# Design review: a minibinder for a ChrR-like cupin

The target is a ChrR-like cupin domain-containing protein from Pseudomonadota.

Target sequence: MSIPHTGKRHREFFRLQLDAAGADWSPVPSATGLIEEQLLNDDLDVQRRSGSRTRLARWQPGTVIDRPVVHDFHEEVLVLQGALVVGCDAEGHGGEAFAAPTFACRPPGAVHGPFASPQGCVLLEFQYFA

Starting minibinder: MPEELSDEERRERLREERRRRIDELLPESERRREIERRFPGADVRQYVDDYYAHYEEYGFPSAEVIEALLAIYLKELEKAA

Modelled complex:
């Protein structure tokens, strides 16, 4: 099945499909394969440093991001379901758990993670250049 | 360039452009030179490559991001020593 580019078109109130199986979720390109996304809109261009992306991210239970992350776009994240552990070791041990609802504001250059989600989570993410 | 690129073709092109940008940035990094001097066995290029392989869609290399990544790597090397 082909999924069209979502861009920045107007969509007036629509129901989020958080529990949808398979076809509504696409893999986030990563080494783990354990994080999936639904793009709500996307014209983010990291090379040109322009635009924004709004997406849902679903982390499978047991997902670990084993190192800190840093990027030069703003990122804001709402934990919608489940919980995300921040500040764990590379194996996902330790750190502090943040259950839904919780919010993170990450300006450019902010170092964040590592992360773990032993039980899984769903995040709403806003990524943008100002 | 082909009339229309698939999502995978666009990602592969971005990976190539990222590699070229890293090639431009790393020789100029004072932190890379510090790491190599203090920890001769460290593979700075591999660390940066592994980072972008994990989060390839989140970013494009800049001097600021590279320096932040290498500060993290240096800290990890110091803890392991």
């Amino acid at each position: 099945m082909s999924i069209p580019h979502t861009g920045k078109r107007h969509r007036e109130f629509f129901r989020l499909q958080l529990d949808a199986a398979g076809a509504d979720w696409s893999p986030v390109p990563s080494a783990t394969g354990l994080i999936e996304e639904q793009l709500l809109n996307d014209d983010l261009d990291v090379q040109r440093r322009s635009g924004s992306r709004t997406r849902l991210a679903r982390w499978q239970p047991g997902t670990v991001i084993d190192r800190p992350v840093v990027h030069d776009f703003h990122e804001e994240v709402l934990v919608l379901q489940g919980a995300l552990v921040v500040g764990c070791d590379a194996e996902g041990h330790g750190g502090e758990a943040f259950a839904a609802p919780t919010f993170a504001c990450r300006p450019p250059g902010a170092v964040h993670g590592p992360f773990a989600s032993p039980q899984g989570c769903v995040l709403l993410e806003f990524q943008y250049f100002a | 360039m082909p009339e229309e690129l698939s999502d995978e073709e666009r990602r592969e092109r971005l990976r190539e452009e990222r590699r070229r940008r890293i090639d431009e940035l790393l020789p100029e990094s004072e932190r890379r030179r510090e790491i190599e001097r203090r920890f001769p066995g460290a593979d700075v290029r591999q660390y940066v490559d592994d980072y972008y392989a994990h989060y390839e869609e989140y970013g494009f290399p800049s001097a600021e991001v590279i320096e932040a990544l290498l500060a993290i790597y240096l800290k990890e090397l110091e803890k392991a020593a």

All structures here are computed, so every effect on binding is a prediction rather than a measurement.

## The binder's flanking helices

The first mutant changes the binder's L to F at position 14 and Y to Q at position 51. Its predicted affinity is far lower than that of the starting design, which remains the baseline.

L14, in helix 1, only grazes target Q47. Y51, in helix 3, rests on target V69 and hydrogen bonds to the backbone of target V70. Glutamine may be too short to do both jobs, but the mutant cannot be placed reliably, and neither mutation is tested alone.

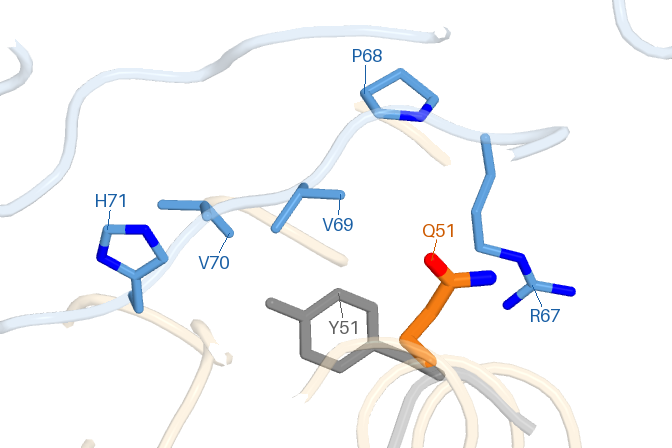
Y to Q at position 51, overlaid on the baseline pose, with the old side chain gray, the new one orange and target residues, including V69 and V70, blue. Each close-up shows one of several predicted models, with close polar atoms joined by dashes; the text counts only contacts that most of the models share.

Taken alone, E to Y at position 76 may well loosen binding, as it is predicted to be worse than the baseline. E76, in helix 4, has only marginal contact with target P68, and the tyrosine mutant has no dependable modelled position. So small a contact does not explain the loss.

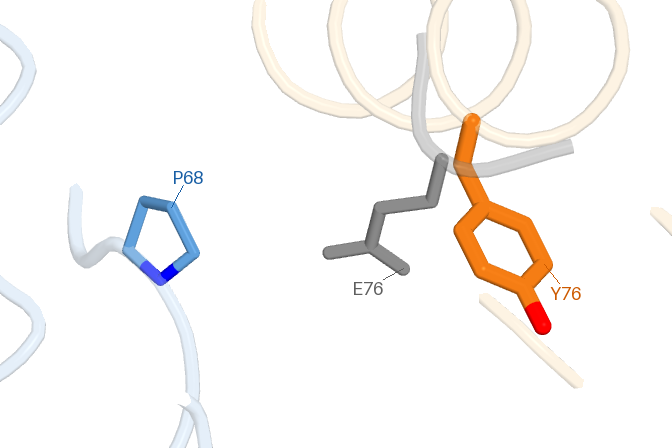
E to Y at position 76, beside target P68.

## The binder's central loop and helix 1

If L to K at position 14 and F to I at position 60 are introduced, the predicted verdict is impaired binding. F60, in the loop between helices 3 and 4, lies against target V46 and Q47, while L14 just reaches that same Q47. The mutant's placement is uncertain. A branched isoleucine might fit the loop poorly, though the lysine could also be responsible.

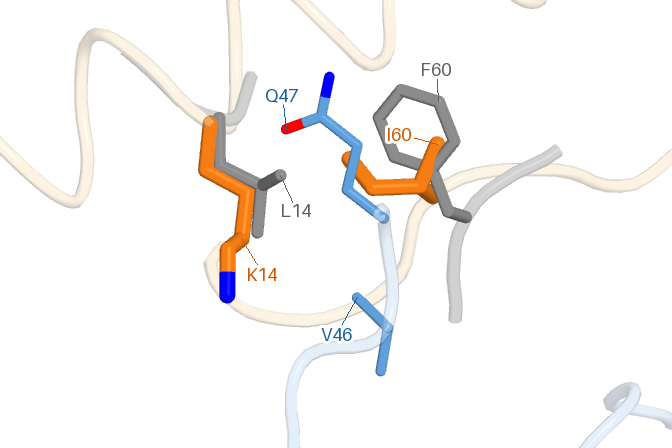
F to I at position 60 and L to K at position 14, overlaid on the baseline pose near target V46 and Q47.

For E to L at position 57, the computed result is a loss of binding relative to the baseline. The loop residue E57 touches target V28 and forms salt bridges with target R53 and R55, despite the nearby negative charge of target E37. No convincing complex emerges with leucine. Giving up the salt bridges plausibly costs more than relieving the repulsion gains.

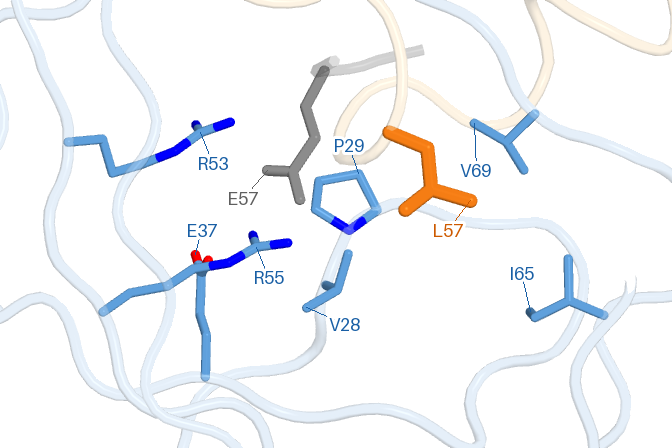
E to L at position 57, overlaid on the baseline pose among target V28, E37, R53 and R55.

With L to D at position 14 and E to Q at position 56, modelled affinity is lower than the baseline's. E56, in the loop, leans on target P29, and L14 sits at the fringe by target Q47. Glutamine ought to be able to make a similar contact, and without a trustworthy structure for the mutant the cause stays open.

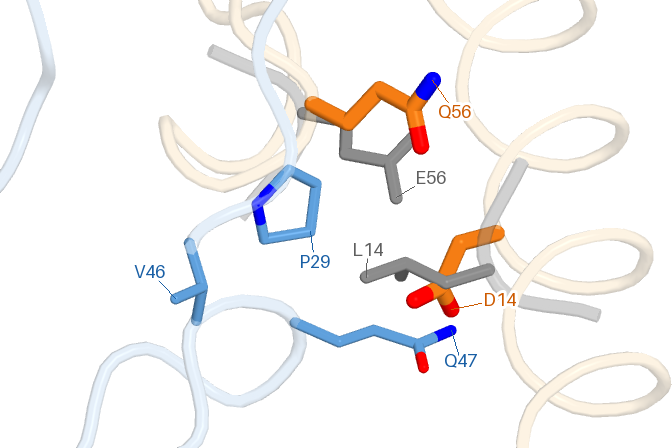
E to Q at position 56 and L to D at position 14, with target P29, V46 and Q47.

On its own, F to P at position 60 is predicted to bind far more tightly, and this mutant becomes the baseline. Proline keeps the contact with target Q47, gives up target V46 and gains a backbone hydrogen bond to target R49.

The surroundings shift too. Binder L14 now meets target V46, and binder Y55 trades target I65 for S30. Binder E57 hydrogen bonds to target S30, leaving behind both target E37 and its salt bridge with target R53. Proline restricts the backbone, so it may hold the loop in a shape that suits this surface.

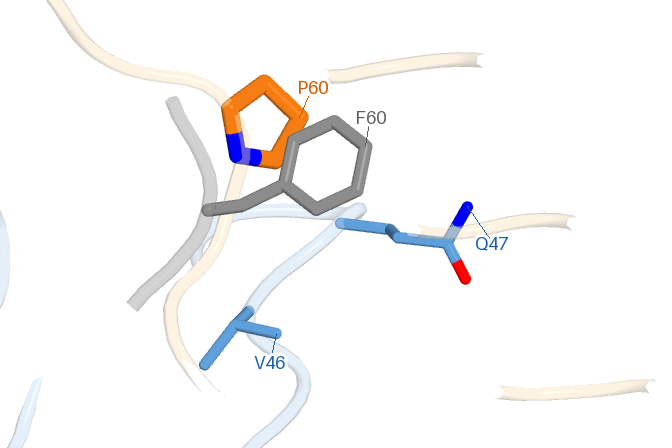
F to P at position 60, against target V46 and Q47.

## Helix 4 and the target loop around V70

Introducing L to P at position 69 is expected to impair binding severely. Binder L69 lies against target V70, and the mutant finds no well-defined binding position. Unlike position 60, this site is within a helix, where proline removes a backbone hydrogen bond and probably distorts the face presented to the target.

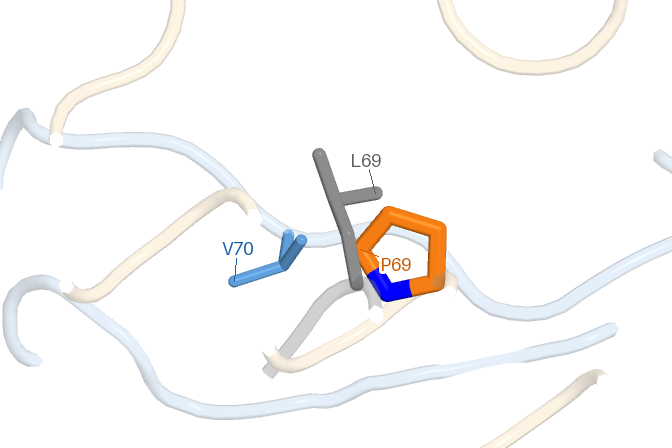
L to P at position 69, next to target V70.

For I to F at position 72, predicted binding is about level with the baseline, which keeps isoleucine. Either side chain sits against target P68 and V111, suggesting that this nonpolar patch has room for a ring. The mutant adds hydrogen bonds from binder E17 to target Q47 and from binder H54 to the target S30 backbone, and binder Y51 settles on target V70, all without clear benefit.

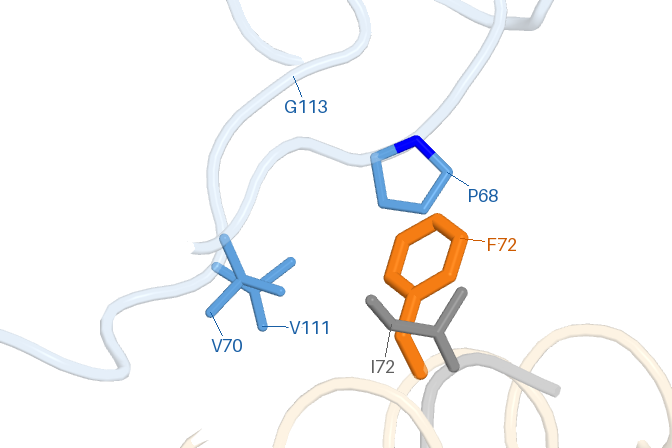
I to F at position 72, facing target P68 and V111.

With V to Y at position 65, computed affinity falls far below the baseline's. Binder V65 nestles against target V70, H71 and D72. The mutant cannot be positioned with any assurance, and a likely reason is that helix 4 approaches the target too closely here to admit a tyrosine.

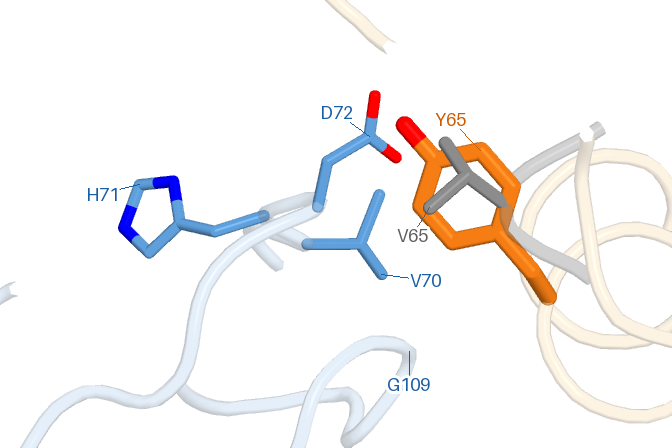
V to Y at position 65, with target V70, H71, D72 and G109.

Taken alone, L to V at position 69 is predicted to bind about as tightly as the baseline, and leucine is retained. The shorter side chain scarcely reaches target V70. Binder E57 gains salt bridges with target R53 and R55, and binder H54 meets target A31, while binder Y55 and Y58 lose target S30 and V69, respectively. This tolerance suggests that proline's penalty here comes mainly from the backbone.

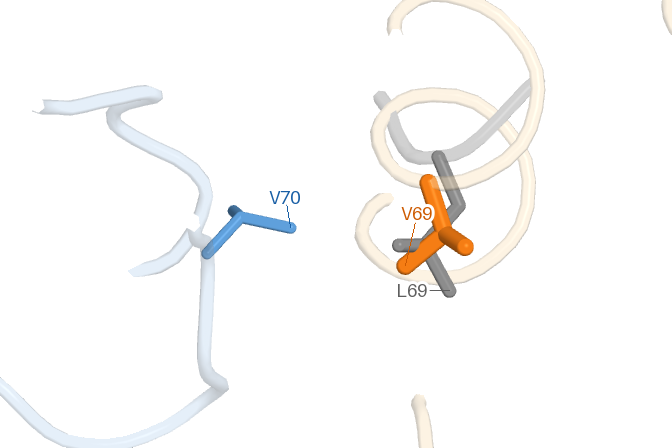
L to V at position 69, next to target V70.

## The turn leading into helix 4

If P to D at position 61 is introduced, the prediction is a large impairment. P61, in the binder's loop, only brushes target R49 and D72, and no reliable complex is found with aspartate. The proline may matter for loop shape, and an acid could also be repelled by target D72.

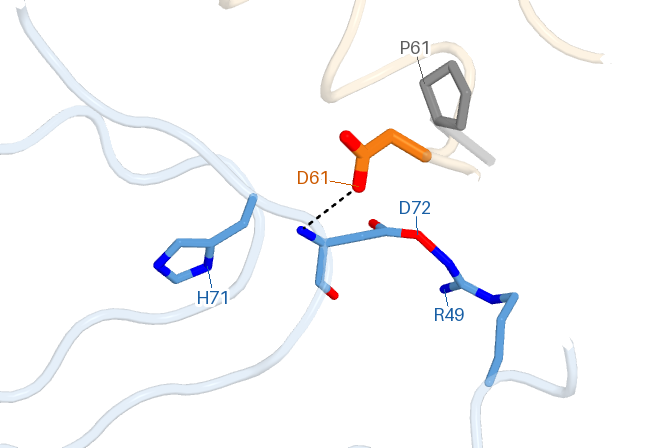
P to D at position 61, near target R49, H71 and D72.

Combining G to V at position 59 with V to Q at position 65 gives a large predicted loss relative to the baseline. The loop's G59 hardly contacts target V46, whereas V65 fits against target V70, H71 and D72. The mutant's binding position is unresolved. Valine could strain a turn that needs glycine, or the longer, polar glutamine could fit poorly under helix 4.

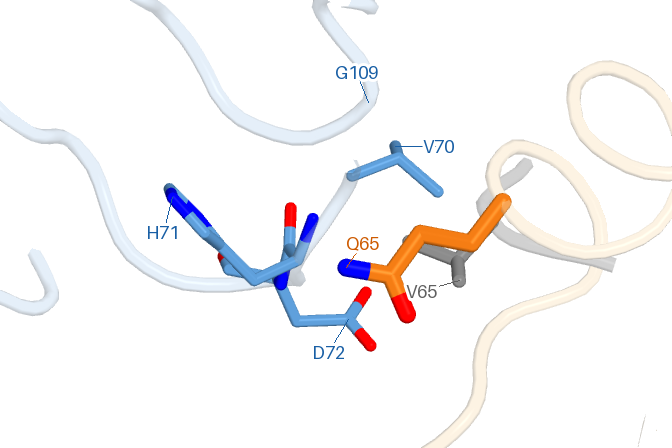
V to Q at position 65, overlaid on the baseline pose by target V70, H71 and D72.

With G to I at position 59 and P to R at position 61, modelled affinity is far lower than the baseline's. Both original residues make only glancing contacts, G59 with target V46 and P61 with target R49 and D72. The mutant has no credible placement. Replacing glycine and proline together probably disturbs the turn, although the blame cannot be divided between them.

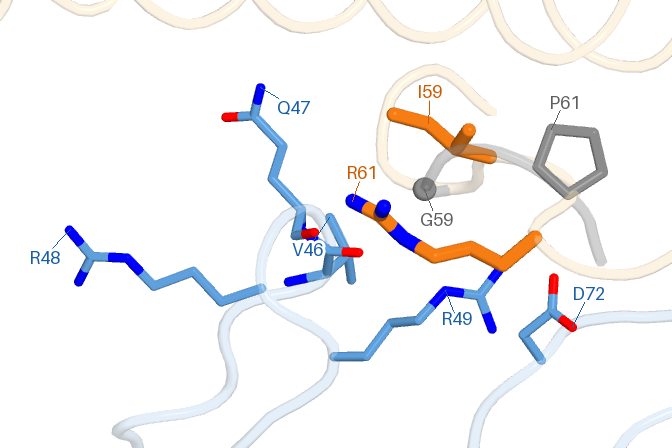
P to R at position 61 and G to I at position 59, overlaid on the baseline pose near target V46, R49 and D72.

Taken together, R to N at position 13 and S to F at position 62 are predicted to weaken binding greatly. Position 13, in helix 1, skims target Q47 with either residue. The loop's S62 hydrogen bonds to target D72 through both backbone and side chain, while phenylalanine merely rests against it.

Binder Y55 and E57 also lose target S30, and binder V65 loses target H71. Leaving the target's carboxylate without those hydrogen bonds is the likelier cause, but the mutations are not separated.

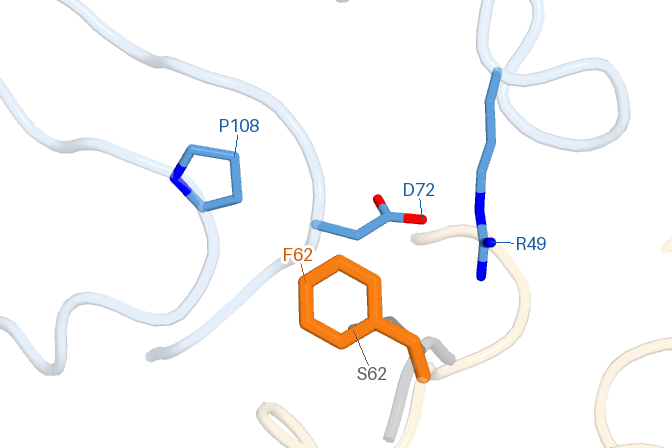
S to F at position 62, with target R49, D72 and P108.

## Contacts around target S30 and R67 to F73

If L to E at position 14 and Y to F at position 58 are introduced, the predicted verdict is improvement, and both enter the baseline. E14 keeps leucine's contact with target Q47 but lets go of target V46. F58, in the loop, covers target V69, H71 and F73 as tyrosine does, so the hydroxyl appears dispensable.

Hydrogen bonds form between binder H54 and the target S30 backbone, and between the binder P61 backbone and target R49. These may outweigh binder L69 leaving target V70 and binder R21 nearing the like-charged target R49. Neither mutation can be credited separately.

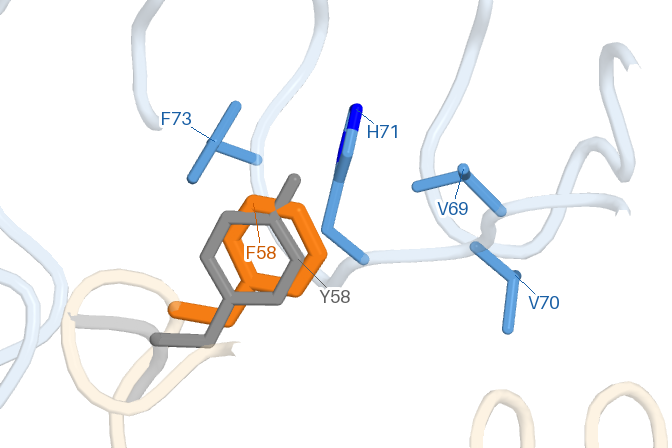
Y to F at position 58, against target V69, H71 and F73.

For E to M at position 57 with I to R at position 72, the computed result is a large loss relative to the baseline. Methionine touches target P29 in place of glutamate's hydrogen bond to target S30. Arginine keeps target P68 but loses V111, bringing a charge to a nonpolar patch.

Binder H54 and Y55 shift toward target R67, giving up a hydrogen bond and a contact at target S30, and binder Y51 gains target V70. Either the weakened hold on S30 or the mismatched arginine could account for the loss.

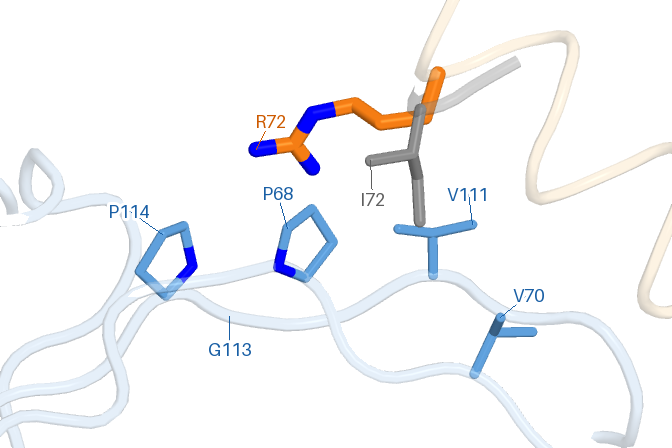
I to R at position 72, facing target P68, V70 and V111.

With F to I at position 58, predicted affinity is far lower than the baseline's. Phenylalanine spans target V69, H71 and F73, but isoleucine reaches only H71. Binder E14 also loses target Q47, and binder H54 loses its bond to target S30. New contacts from binder Y55 to target R67 and binder L69 to target V70 do not compensate. Since tyrosine spans the patch too, a broad aromatic ring seems to be what matters.

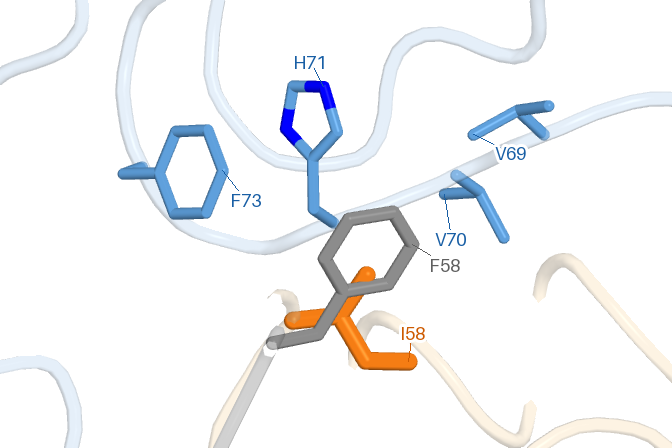
F to I at position 58, against target V69, H71 and F73.

Taken alone, H to Q at position 54 is expected to bind about as tightly as the baseline, so histidine stays. Glutamine preserves the hydrogen bond from helix 3 to the target S30 backbone and adds one to target R67, while binder E76 loses its salt bridge to that arginine. Binder Y51 and F58 gain contact with target V69 and V70, respectively. The exchanges appear to balance.

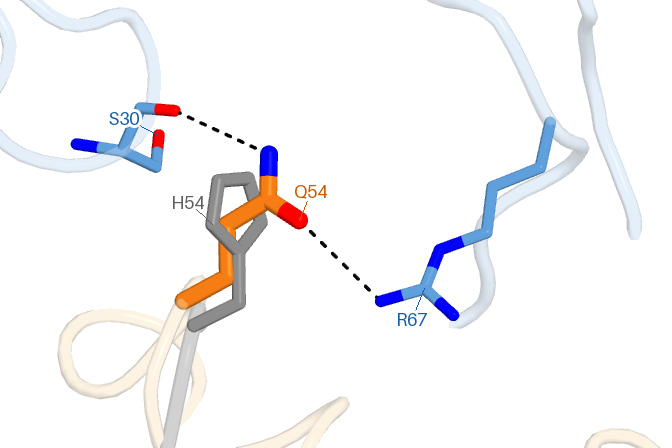
H to Q at position 54, with target S30 and R67.

## The whole interface

The best design carries F to P at position 60, L to E at position 14 and Y to F at position 58. It is predicted to bind far better than the starting design, and its interface is modelled with confidence.

Final minibinder: MPEELSDEERREREREERRRRIDELLPESERRREIERRFPGADVRQYVDDYYAHYEEFGPPSAEVIEALLAIYLKELEKAA

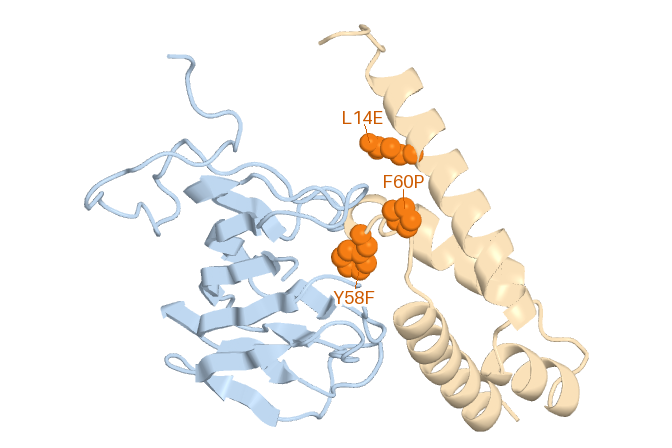
The final complex, with the target pale blue, the binder pale orange and the side chains that differ from the start as orange spheres.

The predictions favor a binder whose central loop carries much of the interface. That means an aromatic ring at position 58 over target V69, H71 and F73, and prolines at positions 60 and 61 presenting their backbone to target R49. Glutamate at position 57, which ends up bonded to target S30, is preferred to leucine. Paired mutations suggest, less firmly, keeping glycine at 59, a small hydrogen-bonding serine at 62 for target D72, and tyrosine at 51 for the target V70 backbone.

On helix 4, the predictions favor nonpolar side chains: a compact valine at position 65 against target V70 to D72, leucine or valine at 69, and isoleucine or phenylalanine at 72 over target P68 and V111. At the polar edge, glutamate at 76 pairs with target R67 in the final complex, and either histidine or glutamine at 54 can bond to the target S30 backbone.

Single mutations argue against proline at helical position 69, a bulky ring at 65, isoleucine at 58, aspartate at 61 and tyrosine at 76. Arginine at 72 is suspect, though it is tested only in a pair. Light contact does not make a position free to change, since binder P61 and E76 hardly meet the target when they are mutated, yet replacing either lowers predicted binding.